# Refining a minibinder against a Larsenimonas HMA domain

The target is an HMA domain-containing protein from Larsenimonas, and the starting design is a helical minibinder of 93 residues. All structures and binding outcomes here are predictions from modeled complexes, not measurements.

Target sequence: MAKVKTGDTGMAMAFTLEGLKTTDDVNQATTALMMLDGVDSVEIGLSFAHVDGQTSLEQVNRALSPLGFKARKG

Starting design: SREEEELRRLRRDSLRDVKRLAKRAGVSAEEMEGYFQALLDALEVASKRGGISVELLRELFERLRAKIKGGDAALLEELKRKAKRFVERVRAQ

A model of the two together, with the target as the first chain:
Amino acid sequence: MAKVKTGDTGMAMAFTLEGLKTTDDVNQATTALMMLDGVDSVEIGLSFAHVDGQTSLEQVNRALSPLGFKARKG
Amino acid sequence: SREEEELRRLRRDSLRDVKRLAKRAGVSAEEMEGYFQALLDALEVASKRGGISVELLRELFERLRAKIKGGDAALLEELKRKAKRFVERVRAQ
Repeated sequence: MAKVKTGDTGMAMAFTLEGLKTTDDVNQATTALMMLDGVDSVEIGLSFAHVDGQTSLEQVNRALSPLGFKARKG
Repeated sequence: SREEEELRRLRRDSLRDVKRLAKRAGVSAEEMEGYFQALLDALEVASKRGGISVELLRELFERLRAKIKGGDAALLEELKRKAKRFVERVRAQ
């Protein structure tokens, strides 16, 4: 059972991720995205990221590109 | 190594800048230093575990220092929140 708190963190954003294969990859992506300006929290799997806060696809890809990962909206 | 020496320099300079910013913002320099130190420690733990590369770690330290130099009270609050959340994630691993 999940509680949904609207208004606490602003916006929720969803991305599809490519290039992640292992738990270490998920941890690397989590670290990179958590450190982005305006990002309050993230939920990341091998193929998806849900981001609470305010960021952009451009910023997300700037953070993920050095790791060998890619994101697109949705 | 050279990367480790650069990280130590960035940590030292950033901690100094965070304390200066905290004093300008009217908040506890000791509290903010503690949160920032915890954040940097957690980032280093993540790097050692293979969660981030040394190159990414250095880039994050550089970005944090640059933000602190141009920052204000709002940045300090964001830094405190990030420190708490990131440390919690690293400890849960």

The binder lies across a target helix and the loop and strand that follow it. Binder Leu39 and Leu43 (helix 2), Leu60 and Leu64 (helix 3) and Lys82 (helix 4) surround target Met35, while binder Ile52 and Phe86 rest on target Thr31. Polar side chains along helix 4 reach the target's backbone, and binder Lys67 forms a salt bridge with target Asp37.

Each design makes a few swaps in the parent, the best design so far, and is compared with it. Swaps always refer to binder positions.

## 1. R81Y/F86H

On binder helix 4, Arg81 only grazes target Asp40, while Phe86 packs against target Thr31. The pair of swaps is predicted to be deleterious, and the variant has no reliable pose. Histidine is smaller and more polar than phenylalanine and may cover the threonine's methyl group less well, though Tyr81 could share the blame.

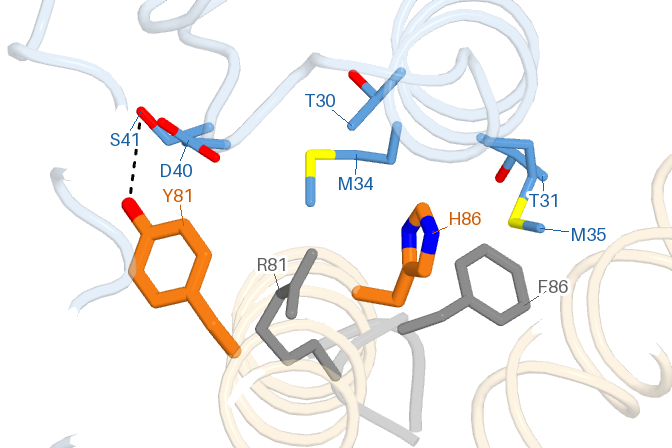
R81Y and F86H near target Thr31, Met34 and Asp40, with old side chains gray, new ones orange and target residues blue. Each close-up shows one of several predicted models, with close polar atoms joined by dashes; the discussion ignores those that don't recur across predictions.

## 2. L56I/R89N

Leu56, on binder helix 3, touches target Leu67. Arg89, on helix 4, lies against target Thr30 and Val42 and hydrogen-bonds to the Val42 backbone. The predicted effect is deleterious, with the binder's placement uncertain. Asparagine is probably too short to span the gap that arginine crosses.

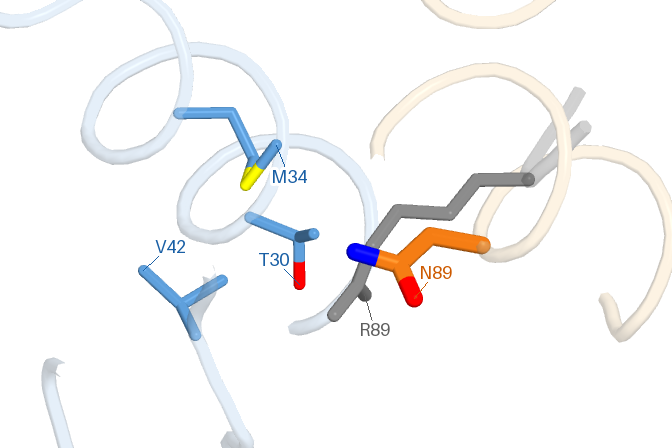
R89N near target Thr30, Met34 and Val42.

## 3. E78T/K82M/R85Y

These helix 4 residues all hydrogen-bond to the target's backbone: Glu78 at Gly38, Lys82 at Met34, Leu36 and Val39, and Arg85 at Asp40. Replacing them is predicted to be deleterious and yields no dependable complex. Methionine approaches lysine's length but lacks its ammonium group, which seems well suited to the carbonyls exposed where a helix ends.

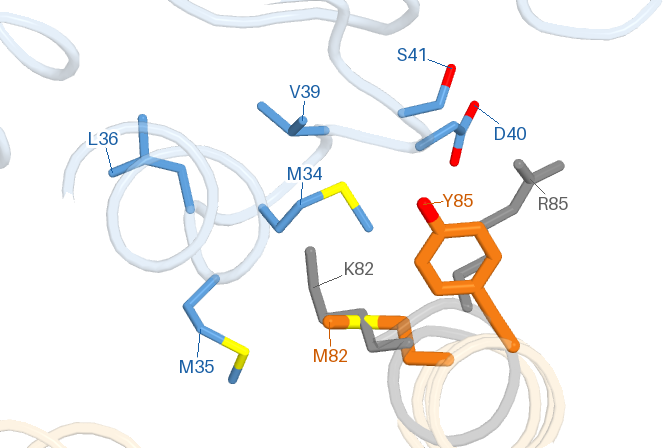
K82M and R85Y, overlaid on the parent's pose, near target Met34, Leu36, Val39 and Asp40.

## 4. L43M/L56V/E78D

Binder Leu43 packs on target Met35, and binder Leu56 on target Leu67. Binder Glu78 reaches target Gly38 but sits near the like charge of target Asp37. This combination is predicted to be deleterious, and its pose is unresolved. Aspartate keeps the negative charge with less reach, so it may retain the repulsion while giving up the hydrogen bond.

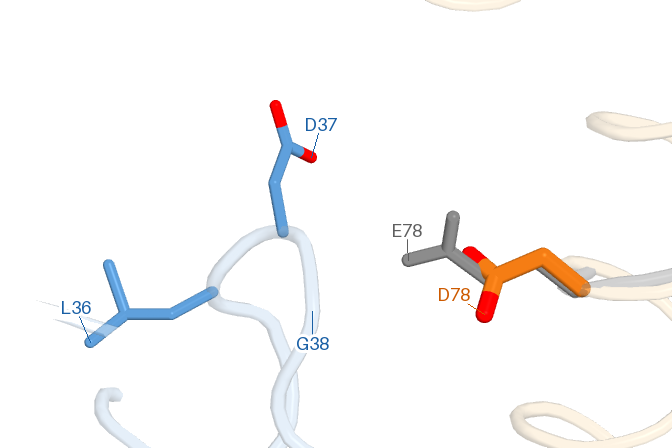
E78D, overlaid on the parent's pose, beside target Leu36, Asp37 and Gly38.

## 5. L39F/I52V/Q93M

Binder Leu39 meets target Met35, loop residue Ile52 meets target Thr31, and the terminal Gln93 hydrogen-bonds to target Asn27. The prediction is deleterious, without a trustworthy pose. Phenylalanine could crowd the methionine, valine could fall short of the threonine, and Met93 lacks glutamine's amide.

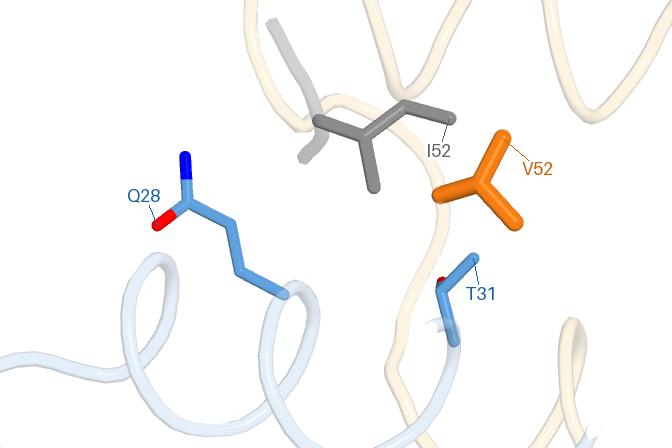
I52V, overlaid on the parent's pose, near target Gln28 and Thr31.

## 6. L43A/L56V/R85K

The binder's Leu43 and Leu56 contact target Met35 and Leu67, respectively, and its Arg85 bonds to the backbone of target Asp40. Shortening all three is predicted to be deleterious, leaving the docking in doubt. Alanine plausibly opens a gap beside Met35, but the swaps cannot be judged separately.

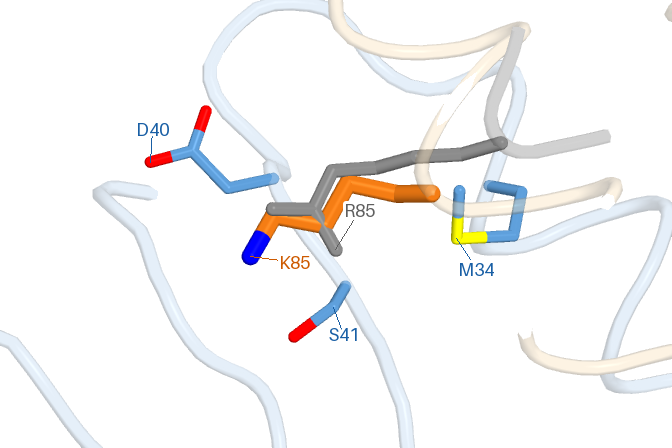
R85K near target Met34, Asp40 and Ser41.

## 7. M32A/G50S/I52M

Binder Met32 has no steady target contact. Gly50, at the end of helix 2, makes a backbone hydrogen bond to target Gln28, and nearby Ile52 touches target Thr31. These swaps are predicted to be strongly beneficial, and this design becomes the parent.

Ser50 keeps the backbone bond and adds packing against target Asn27 and Gln28. The longer, flexible Met52 covers target Gln28 as well as Thr31, while binder Ala32 stays out of contact. Elsewhere, binder Leu56 gains target Pro66, binder Phe86 gains target Met35, and binder Arg63 bonds to the backbone of target Arg62, although binder Leu64 draws back from Met35. Fuller coverage of the target helix is a likely explanation, but no single swap can be credited.

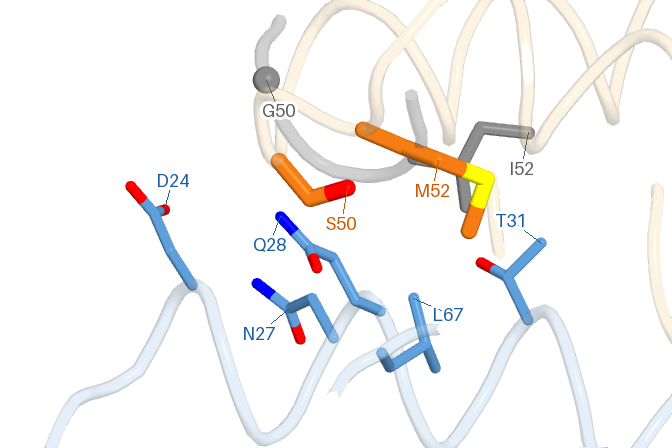
G50S and I52M near target Asn27, Gln28, Thr31 and Leu67.

## 8. L56R/E78D

Binder Leu56 now rests on target Pro66, and binder Glu78 still bonds to target Gly38. The two swaps are predicted to be strongly deleterious.

Arg56 packs on target Pro66 and Leu67 and even bonds to the Pro66 backbone. However, Asp78 loses the Gly38 bond while remaining near target Asp37, and binder Arg63 loses its backbone bond too. These losses, or a charge placed on a nonpolar patch, may outweigh the added contacts.

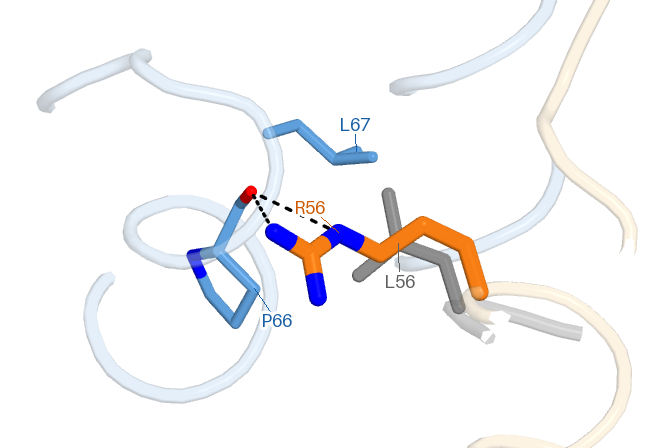
L56R beside target Pro66 and Leu67.

## 9. L39M/L43K

Both of these leucines on binder helix 2 press against target Met35. Swapping them is predicted to be strongly deleterious, and no credible pose emerges. Methionine is a mild substitute, but lysine brings a charge into a hydrophobic cluster, probably at a high cost in lost hydration.

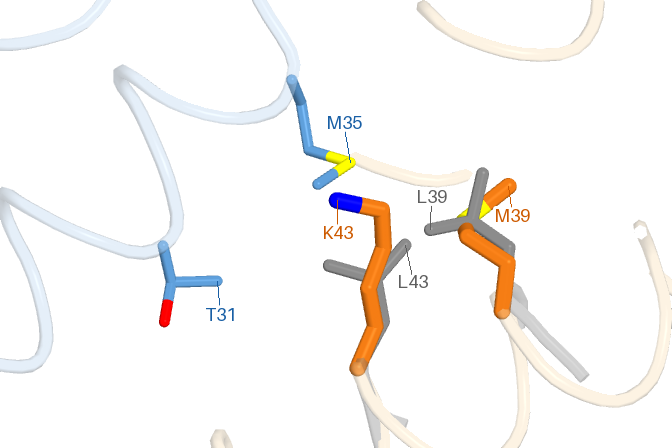
L39M and L43K, overlaid on the parent's pose, near target Thr31 and Met35.

## 10. L60V/L64I

In this parent, binder Leu60 and Leu64 only brush target Met35, with Leu60 also near target Thr31 and Ala32. The predicted result is strongly deleterious, with no settled binding mode. Such light contacts explain little. Valine and isoleucine branch close to the backbone and favor helices less than leucine, so they may disturb helix 3 or its packing.

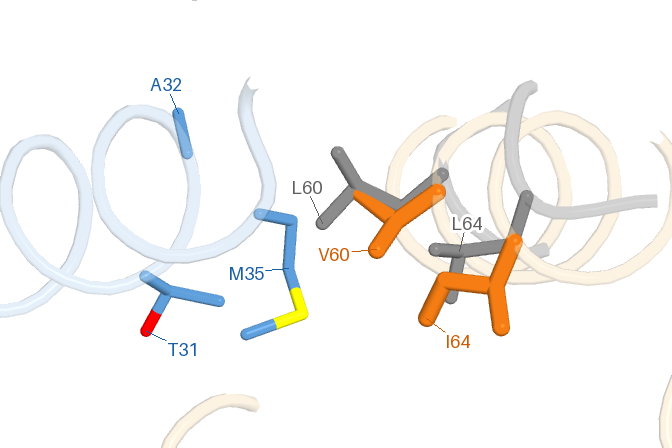
L60V and L64I near target Thr31, Ala32 and Met35.

## 11. S50E/R63K/K82A

Binder Ser50 fits against target Asn27 and Gln28. Binder Arg63 bonds to the backbone of target Arg62, and binder Lys82 to the backbone around target Met34. The trio is predicted to be strongly deleterious, and the complex becomes ill-defined. Alanine cannot make lysine's hydrogen bonds, and Glu50 may be repelled by target Asp24 and Asp25.

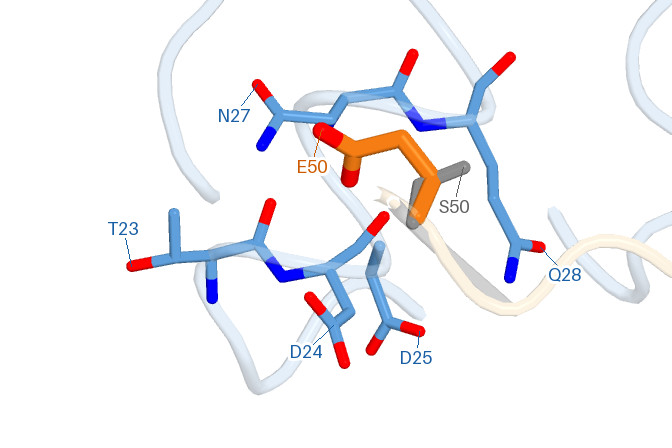
S50E, overlaid on the parent's pose, near target Asp24, Asp25, Asn27 and Gln28.

## 12. E62R/R89Y

Glu62, on binder helix 3, makes no lasting target contact. Binder Arg89 packs on target Thr30 and bonds to the backbone of target Val42. This pair is predicted to be beneficial, and both swaps pass into the new parent.

Tyr89 keeps the Thr30 packing and trades the Val42 bond for one to target Asn27, while binder Arg63 loses its backbone bond. A rigid ring with a polar tip may suit this partly polar surface. Binder Arg62 stays out of contact, though its charge reversal could contribute indirectly.

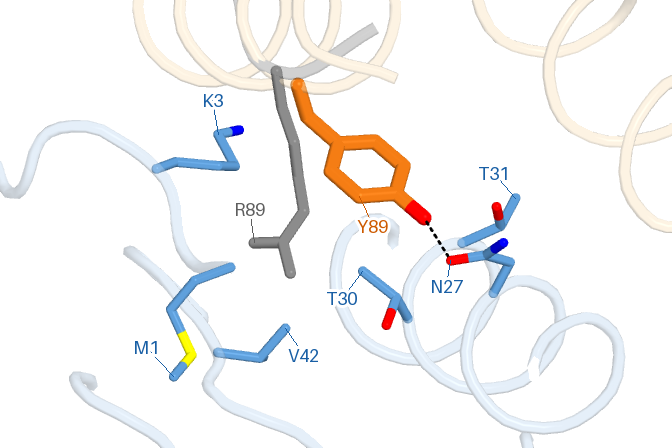
R89Y near target Asn27, Thr30, Thr31 and Val42.

## 13. E59V/L64A

On binder helix 3, Glu59 has no stable contact and Leu64 merely skims target Met35. The swaps are predicted to be strongly deleterious. Neither new residue holds a target contact, so the interface hardly explains the size of the drop. Leu64 may support the binder's own core in a way alanine cannot.

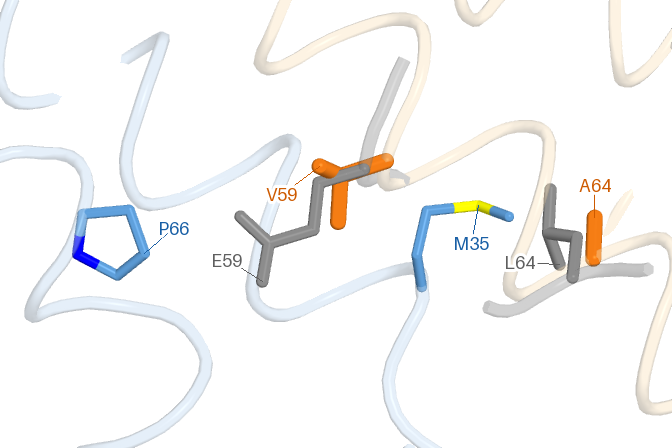
E59V and L64A near target Met35 and Pro66.

## 14. L56V/E59I/K67R

Binder Leu56 packs on target Pro66 and Leu67, while binder Glu59 is unengaged. Binder Lys67 pairs with target Asp37 and bonds to the Met35 backbone. Together the swaps are predicted to be beneficial, making this design the parent.

Val56 and Arg67 preserve their predecessors' contacts, and Ile59 adds packing on target Pro66. Binder Met52 now reaches target Leu67 and binder Arg63 regains its backbone bond, though binder Arg85 loses its bond to target Asp40. The gain may come from better nonpolar coverage of Pro66 and Leu67. L56V also appears in designs 4 and 6, a reminder that a group's outcome is no verdict on each member.

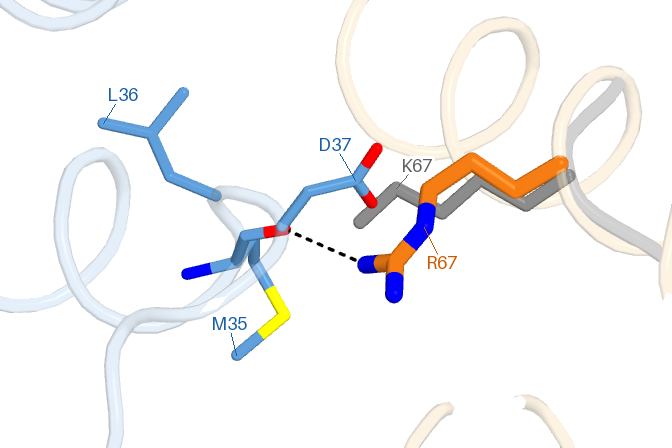
K67R beside target Met35, Leu36 and Asp37.

## 15. M52T/R67H/K82F

Binder Met52 spans target Gln28, Thr31 and Leu67. Binder Arg67 makes the salt bridge to target Asp37, and binder Lys82 engages the neighboring backbone. Changing all three is predicted to be strongly deleterious and gives no reliable docking. Threonine has less reach, histidine is mostly uncharged, and phenylalanine's ring cannot replace lysine's hydrogen bonds, so each could contribute.

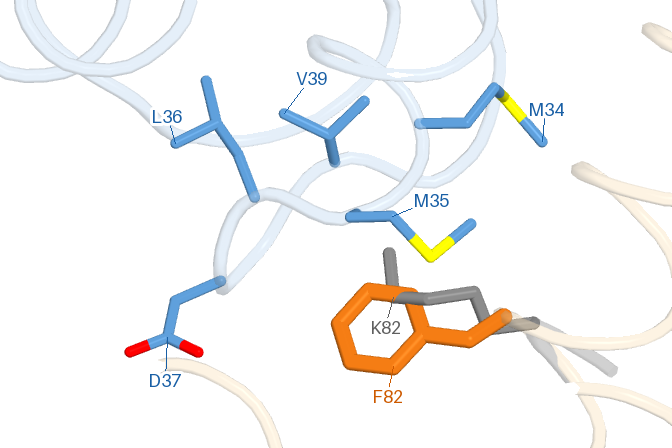
K82F, overlaid on the parent's pose, near target Met34, Met35, Leu36 and Val39.

## 16. G51Y/E78L/Y89L

Gly51, in a binder loop, bonds through its backbone to target Gln28. Binder Glu78 bonds to target Gly38, and binder Tyr89 to target Asn27. The prediction is strongly deleterious, with the pose uncertain. Neither leucine side chain can hydrogen-bond, and tyrosine may strain a turn that relies on glycine's flexibility.

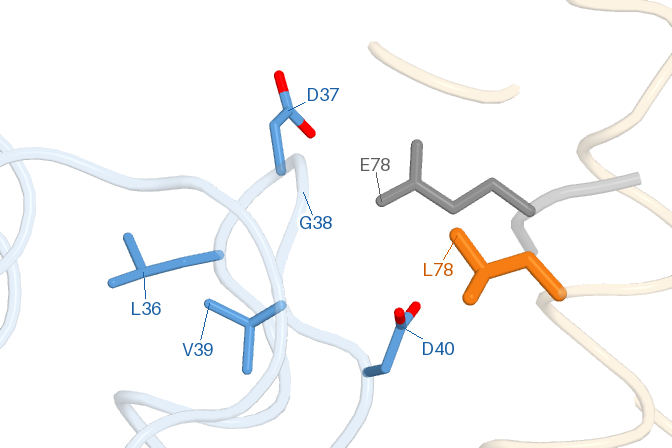
E78L near target Asp37, Gly38 and Val39.

## 17. L39K/I59V/E78Q

Binder Leu39 packs on target Met35, binder Ile59 on target Pro66, and binder Glu78 bonds to the target's Gly38 backbone. This set is predicted to be strongly deleterious, and the binder finds no clear seat. A charged Lys39 beside Met35 is a likely cause, and it may mask any effect of trimming Ile59 or neutralizing Glu78.

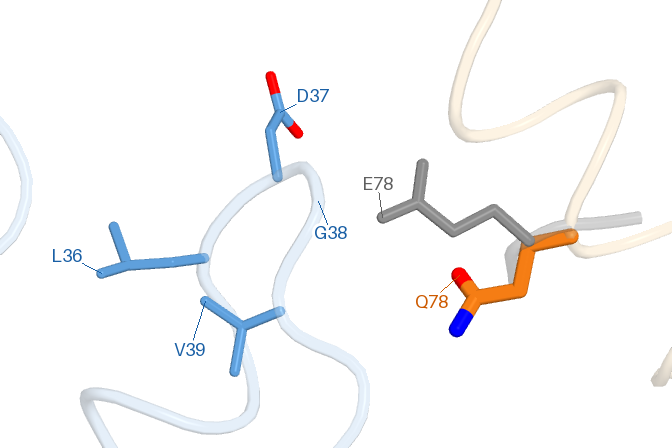
E78Q, overlaid on the parent's pose, near target Asp37, Gly38 and Val39.

## 18. L64W/R85K/Y89S

Binder Leu64 lightly touches target Met35, and binder Arg85 lies against target Asp40. Binder Tyr89 engages target Asn27 and Thr30. The combined effect is predicted to be strongly deleterious.

Trp64 does pack on Met35, but Lys85 only grazes target Met34 and Asp40, and Ser89 loses steady contact altogether. The extra packing apparently cannot offset a loosened helix 4, and tryptophan's bulk may itself be a burden.

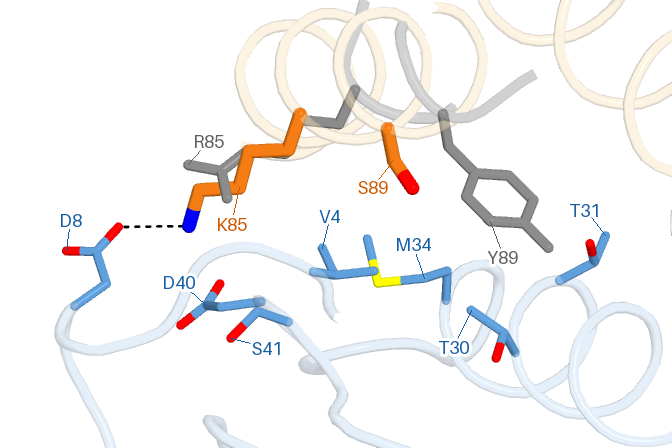
R85K and Y89S near target Thr30, Met34 and Asp40.

## 19. R85H/F86P/Y89H

Along binder helix 4, Arg85 contacts target Asp40, Phe86 covers target Thr31, Met34 and Met35, and Tyr89 meets target Asn27 and Thr30. These swaps are predicted to be strongly deleterious, with no convincing pose. Proline removes the aromatic ring and probably kinks the helix, while both histidines shorten its reach.

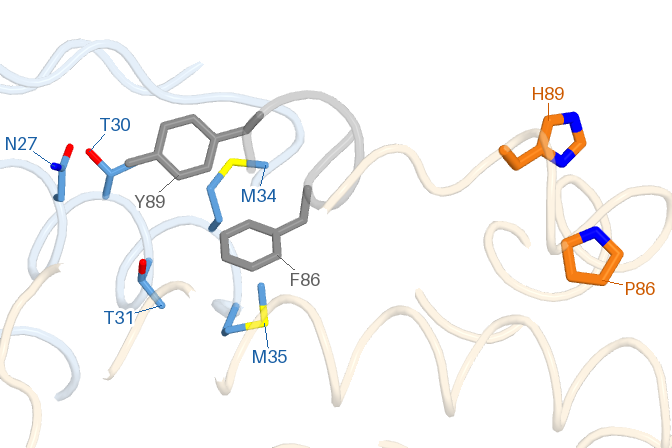
F86P and Y89H, overlaid on the parent's pose, near target Asn27, Thr30, Thr31, Met34 and Met35.

## The final design

Design 14 is the best overall, carrying M32A/G50S/I52M/L56V/E59I/E62R/K67R/R89Y. Its modeled interface is confident, and it is predicted to be a large improvement on the start.

Final sequence: SREEEELRRLRRDSLRDVKRLAKRAGVSAEEAEGYFQALLDALEVASKRSGMSVEVLRILFRRLRARIKGGDAALLEELKRKAKRFVEYVRAQ

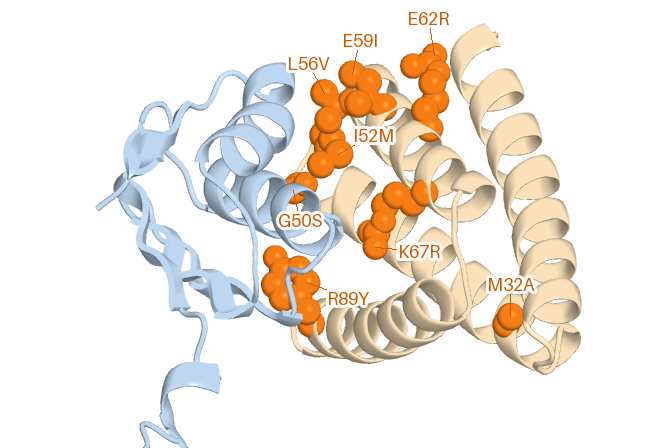
The final complex, with the target pale blue, the binder pale orange and side chains that differ from the start as orange spheres.

## What this target wants

The predictions favor a hydrophobic enclosure for target Met35, built from binder Leu39, Leu43 and Phe86, with Leu60 and Leu64 retained nearby. They also favor extending the packing outward: binder Ser50, Gly51 and Met52 at target Asn27, Gln28 and Thr31, and binder Val56 and Ile59 over the target's Pro66 and Leu67 patch.

Around this center, the favored polar side chains are long. Binder Lys82 engages the backbone at the end of the target helix, lysine or arginine at binder position 67 pairs with target Asp37, and binder Glu78 reaches target Gly38. Binder Arg85 lies on target Asp40, while binder Tyr89 packs on target Thr30 and bonds to Asn27.

The predictions disfavor charges beside target Met35 at binder positions 39 and 43, loss of the charged tip at 82, short side chains at 78 and 89, and proline within helix 4. They also caution against treating lightly touching residues such as Leu64 as spare. Because every design combines swaps, these preferences are inferences from groups of changes.